Researcher: A methionine sits on a strand in the middle of this site, on a MoaD family protein from a Nitrososphaeria archaeon.

The target sequence is: MGIRVKLYSRLKEIAGKDEIILNQVPRNVGELIESISRTFGEEFRKAVYQEERLRDNLMILVNGHSIKLLKGIETPLTEDDNVSIDVIDLVEIIGGG

The starting minibinder is: SEFERIVRRVERRILRELKRLGKSDNEILMAVADELRRVLRKRGYSEDEAFEGIHLGARYLRRDLERLAREEANQ

Modelled complex:
């Protein structure tokens, strides 16, 4: 009951767990990300947002489907949905060019 | 390993194709990630293993991009 959210890599490390269940179903993916950012604090927020917008290096799946093929952050969520979230990061290691 | 070879092959192919088309580093990264998920899942790897492959692919891509940047600086 609720939304299952699976976290990978850096997000898993920041949150200290690889899976959470949200009992209150967010309306969409955008509200989901904001809710879990509030739950896990500033380090998590910085990993998924830049200047109050979601970073371009997120992979977000709803029931195995990329939100890029759905409605992006407006993708609606319903009870029992599975959401997977990962941050794929090149920025911290590529210094100048 | 076969897993590492698959990841490397996909990464190199996508980098070559999209760099030629003038795509940004992030566009290339996310295309590599999308293709690796598809290829690894088709080969029977779990979703967890596919995400592991994506991060390995990102590390390979980072190294290739660093190499290319160094080559351009020497011209």
């Amino acid at each position: 009951m609720g939304i299952r959210v699976k976290l990978y890599s850096r997000l898993k490390e920041i949150a200290g767990k690889d899976e959470i269940i949200l009992n209150q179903v967010p309306r969409n993916v955008g509200e989901l990300i904001e809710s879990i950012s509030r739950t896990f604090g500033e380090e998590f927020r910085k990993a998924v947002y830049q200047e109050e917008r979601l970073r371009d290096n997120l992979m977000i799946l709803v029931n195995g489907h990329s939100i890029k093929l759905l409605k992006g952050i407006e993708t609606p969520l319903t009870e029992d949905d599975n959401v997977s979230i990962d941050v794929i990061d090149l920025v911290e290691i590529i210094g100048g060019g | 390993s076969e897993f590492e070879r698959i990841v490397r092959r996909v990464e190199r192919r996508i980098l070559r194709e999209l760099k030629r088309l003038g795509k940004s580093d992030n566009e290339i990264l996310m295309a590599v990630a999308d293709e690796l998920r598809r290829v690894l899942r088709k080969r029977g790897y779990s979703e967890d293993e596919a995400f592991e492959g994506i991060h390995l692919g990102a590390r390979y891509l980072r190294r290739d991009l660093e190499r290319l940047a160094r080559e351009e600086a020497n011209q």

How do they meet?

Modeller: The binder's second and third helices cover target Met59 and its neighbors Tyr8, Leu61 and Ile88, with salt bridges to target Lys6 and Lys68. All structures and outcomes here are predictions, and real binding may differ. Each round modifies the incumbent, the best design so far.

Researcher: What does F51Y do, in the third helix?

Modeller: It is expected to hurt badly. Binder Phe51 rests on target Tyr8, Met59, Leu61, Ser84 and Asp86. Tyrosine loses Leu61 and hydrogen-bonds to Ser84, while binder Glu47 loses its own bond there. A hydroxyl seems to suit this largely nonpolar patch poorly.

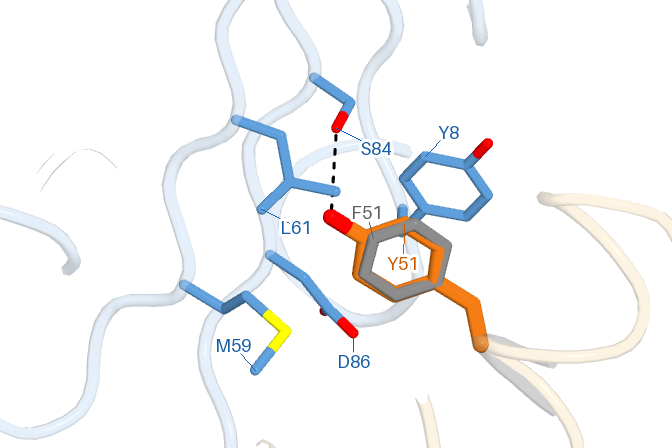
F51Y with target Tyr8, Met59, Leu61, Ser84 and Asp86; close-ups show the old side chain gray, the new orange and target residues blue. Here and below, any dashes link polar atoms that lie close in one sampled model; some don't hold up in repeat predictions, and the text doesn't count them.

Researcher: And F51K?

Modeller: It comes out far behind in the prediction, with no reliable binding arrangement. Burying a charge where the ring lay is probably costly.

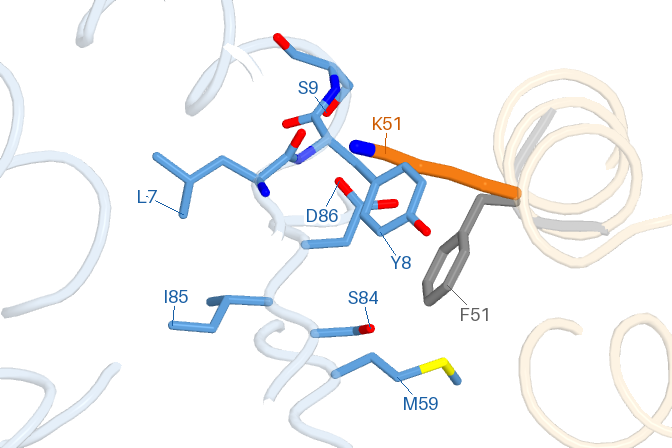
F51K, overlaid on the earlier pose, with target Tyr8, Met59 and Asp86.

Researcher: What about L29F, in the second helix?

Modeller: That is computed to be strongly unfavorable. Both side chains lie against target Ile88 and Leu90, so the contacts leave the drop unexplained.

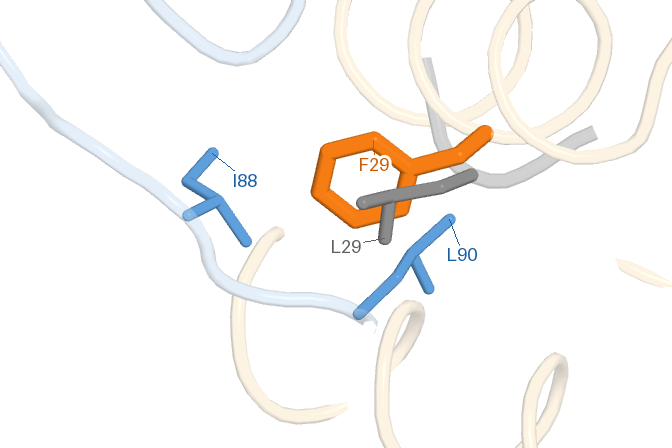
L29F with target Ile88 and Leu90.

Researcher: How does I54Y fare?

Modeller: It is expected to hurt. Tyrosine keeps the isoleucine's contacts with target Met59 and Ile88 and adds a hydrogen bond to Asp86, but binder Phe51 loses Met59. The larger ring may crowd its neighbor.

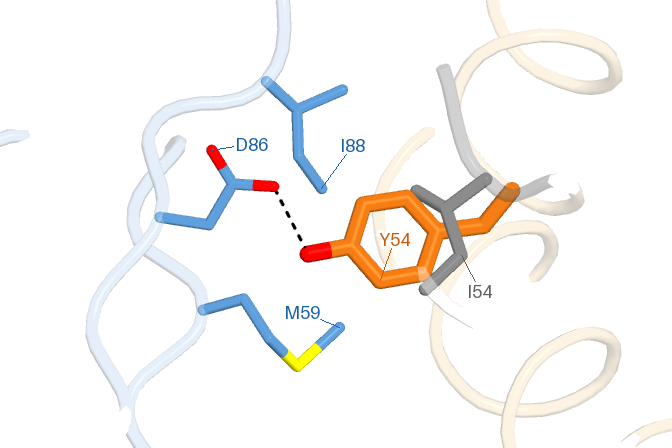
I54Y with target Met59, Asp86 and Ile88.

Researcher: And L61F, at the binder's own Leu61?

Modeller: It comes out about level, so the incumbent stays. Leucine only grazes target Leu90, and phenylalanine's fuller contact brings no evident gain.

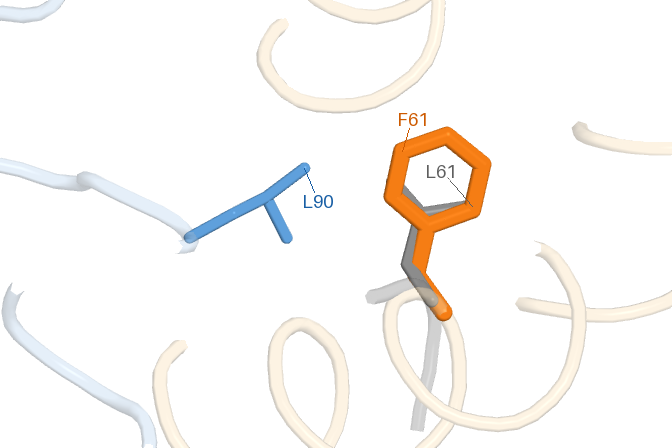
L61F with target Leu90.

Researcher: What happens with D48V+H55Y?

Modeller: The pair falls far behind in the prediction, and its placement is uncertain. In the incumbent, binder Asp48 forms a salt bridge with target Lys6 and hydrogen-bonds to Tyr8, while binder His55 bonds to target Ser9 and Asp86. Disrupting those polar links could explain it, though either substitution might be responsible.

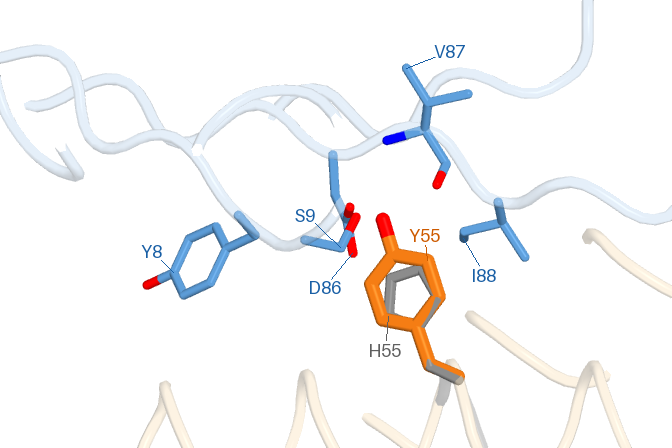
H55Y, overlaid on the earlier pose, with target Ser9, Asp86 and Ile88.

Researcher: And L29M+F51I?

Modeller: Together they are expected to hurt greatly. The binder shifts: its Met29 leaves target Ile88 and Leu90 and just brushes Met59, while its Ile51 only skims the patch the phenylalanine covered. Both sites loosen, so neither substitution can be singled out.

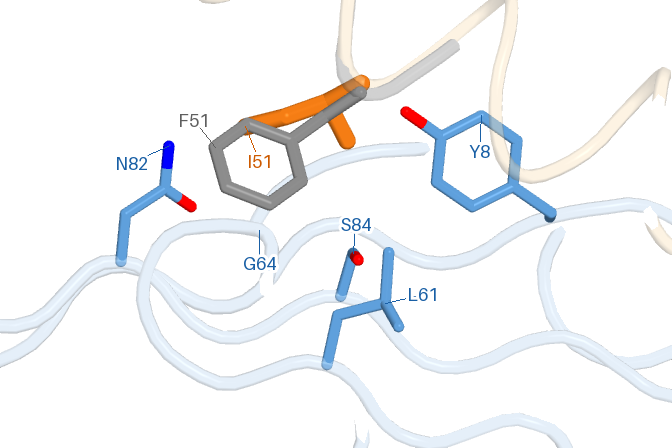
F51I, with the old binder overlaid on the new pose, beside target Tyr8, Leu61 and Ser84.

Researcher: What of M30V+E66Y?

Modeller: This is computed to be unfavorable. Binder Met30 reaches target Asn57, Met59 and Ile88, whereas the shorter valine merely grazes Asp56 and Lys68. Binder Tyr66 also loses the glutamate's faint touch on target Ile93. Lost reach at position 30 is plausible as a cause, but is not isolated.

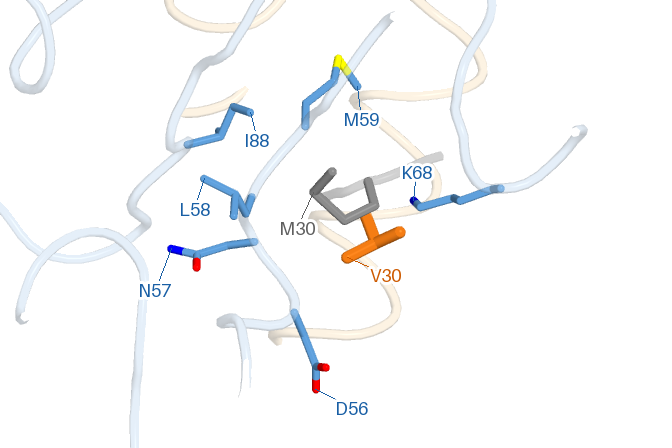
M30V with target Asn57, Met59, Lys68 and Ile88.

Researcher: How about A33V+L65I?

Modeller: It comes out behind in the prediction. Binder Val33 presses on target Met59 and Ile88, which alanine hardly reached, but binder Met30 loses Ile88. Position 65 still just brushes target Leu90. The valine may crowd Met30, although the isoleucine could also contribute.

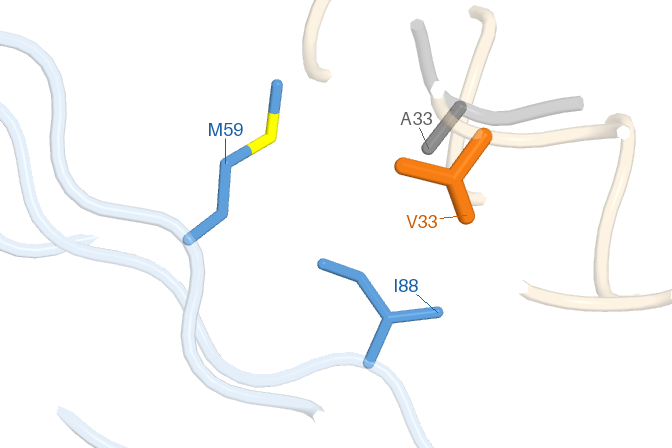
A33V with target Met59 and Ile88.

Researcher: And M30D?

Modeller: That substitution is expected to hurt. Aspartate gives up the methionine's packing for a glancing contact with target Lys68. A short, charged side chain is probably poor cover for target Met59 and Ile88.

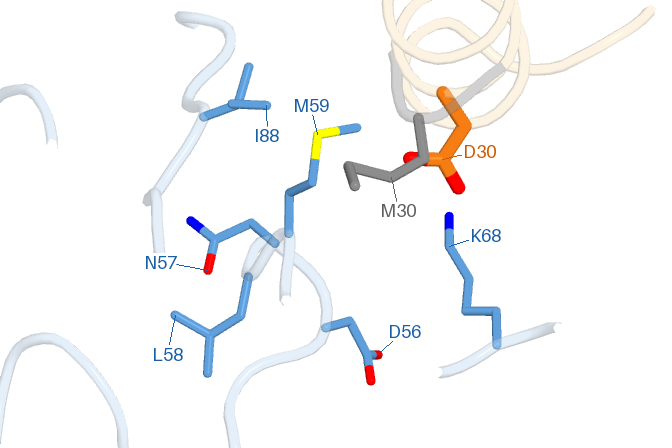
M30D with target Met59, Lys68 and Ile88.

Researcher: What does E47Y do?

Modeller: It is computed to be unfavorable. The binder trades a hydrogen bond with target Ser84 for ring contacts with target Leu61 and Gly64. The contacts alone don't reveal why that is a poor trade.

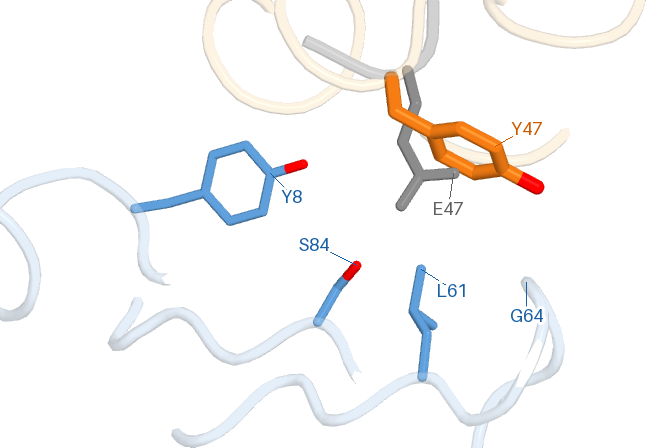
E47Y with target Leu61, Gly64 and Ser84.

Researcher: And D34Y+E47I?

Modeller: The pair comes out ahead in the prediction and becomes the incumbent. Binder Tyr34 replaces the salt bridge to target Lys68 with packing against Met59, Ser66 and Lys68. Binder Ile47 loses the bond to target Ser84 and touches only lightly, and binder His55 slips off target Ile88. The ring's broad cover may outweigh these losses, but the credit belongs to the pair.

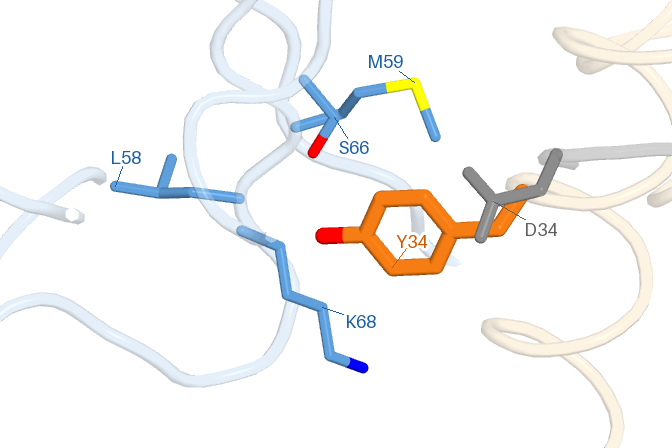
D34Y with target Met59, Ser66 and Lys68.

Researcher: What about D25F+D48Q?

Modeller: It is expected to hurt substantially. Binder position 25 hardly reaches target Leu90 either way. Binder Gln48 leans on target Tyr8 but loses both that hydrogen bond and the Lys6 salt bridge, though binder His55 gains packing on target Asp86. The missing charge is a likely cause, without being separable from D25F.

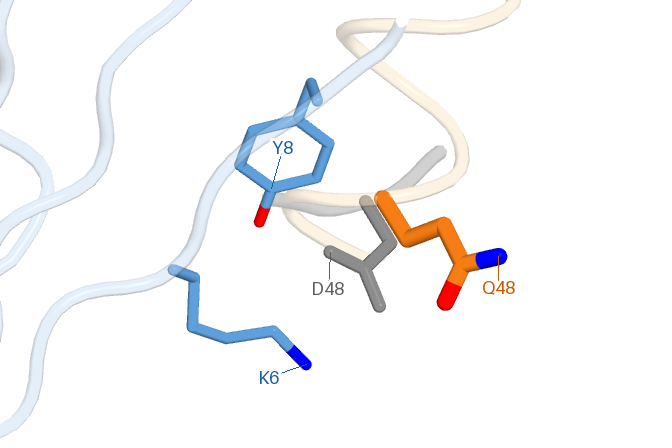
D48Q with target Lys6 and Tyr8.

Researcher: How does R37Y fare?

Modeller: It is computed to be favorable and joins the incumbent. Like the arginine, binder Tyr37 contacts target Leu61 and hydrogen-bonds to the Gly64 backbone, and it also covers Met59. Binder Tyr34 loses target Ser66. The ring seems to add nonpolar packing while preserving the polar link.

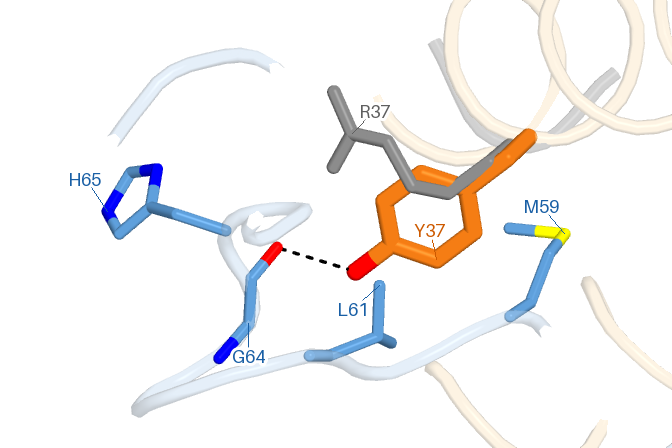
R37Y with target Met59, Leu61 and Gly64.

Researcher: And F51M?

Modeller: The prediction is essentially unchanged, and Phe51 stays. Methionine keeps the contacts with target Tyr8, Met59, Leu61 and Asp86, while binder His55 gains packing on target Ser9 and Asp86. This suggests the position needs a well-fitting nonpolar side chain, aromatic or not.

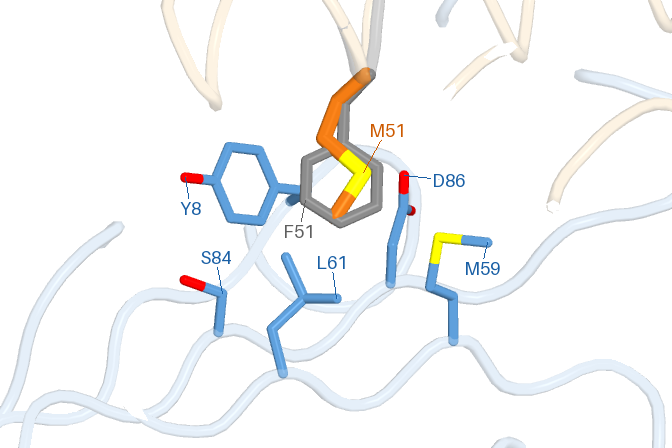
F51M with target Tyr8, Met59, Leu61 and Asp86.

Researcher: What does M30Y do?

Modeller: It comes out behind in the prediction. Tyrosine keeps target Asn57 but loses Ile88, and binder Ala33 loses Ile88 too. Since valine and aspartate also missed that residue, methionine's combination of length and flexibility may be what fits.

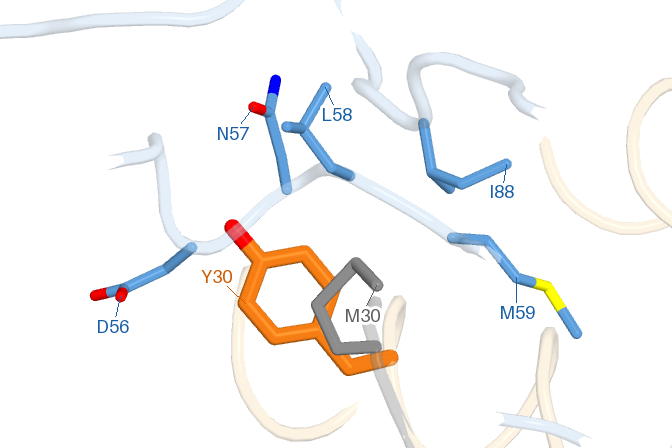
M30Y with target Asn57 and Ile88.

Researcher: And L29F+Y34A?

Modeller: That is computed to be very unfavorable. Binder Phe29 keeps the leucine's partners, but Ala34 leaves target Met59 and Lys68. Binder Met30 and Ala33 lose target Ile88, despite new contacts elsewhere. L29F did badly alone, so this cannot establish what Tyr34 is worth.

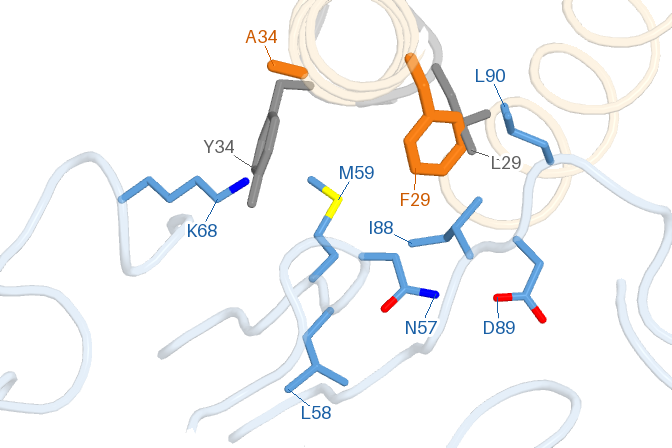
L29F+Y34A with target Met59, Lys68, Ile88 and Leu90.

Researcher: What about A58M+R59I?

Modeller: It is expected to hurt severely, and no dependable pose emerges. In the incumbent, binder Ala58 grazes target Asp89 and Leu90, and binder Arg59 has no consistent partner. Methionine may be too large there, but the contacts cannot settle it.

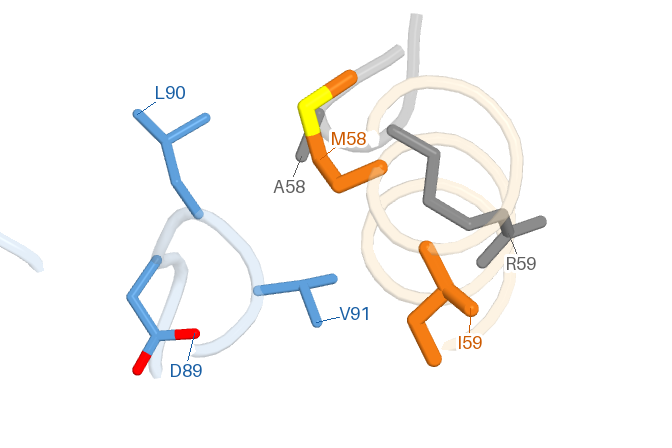
A58M+R59I, overlaid on the earlier pose, with target Asp89, Leu90 and Val91.

Researcher: Which design is best overall?

Modeller: The one carrying D34Y+R37Y+E47I. It comes out far ahead of the start in the prediction, with a confidently modelled interface.

Its sequence is: SEFERIVRRVERRILRELKRLGKSDNEILMAVAYELYRVLRKRGYSIDEAFEGIHLGARYLRRDLERLAREEANQ

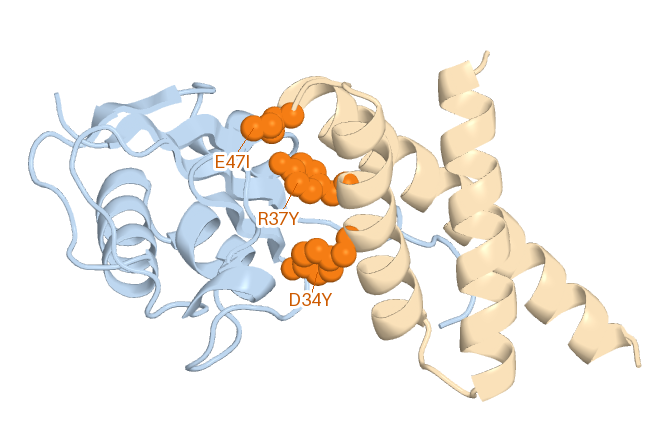
The final complex, target pale blue and binder pale orange, with side chains that differ from the start as orange spheres.

Researcher: What does this target want from a binder?

Modeller: The predictions favor broad, largely nonpolar cover of target Met59, Leu61 and Ile88. At binder position 37, they favor a tyrosine that packs while bonding to the target's Gly64 backbone. Tyr34 covers target Met59 and Lys68, though its gain came together with Ile47. Position 51 suits phenylalanine or methionine. Around target Ile88, the preferred binder residues are aliphatic or flexible: Leu29, Met30, Ile54 and probably the small Ala33.

They also favor keeping binder Asp48 against target Lys6 and Tyr8, and binder His55 against target Asp86, though both changed only in pairs. They disfavor a hydroxyl or charge at binder position 51, short side chains at 30, and the rings tried at 29, 30, 47 and 54. An added contact does not guarantee better predicted binding, especially when a neighbor loses its own.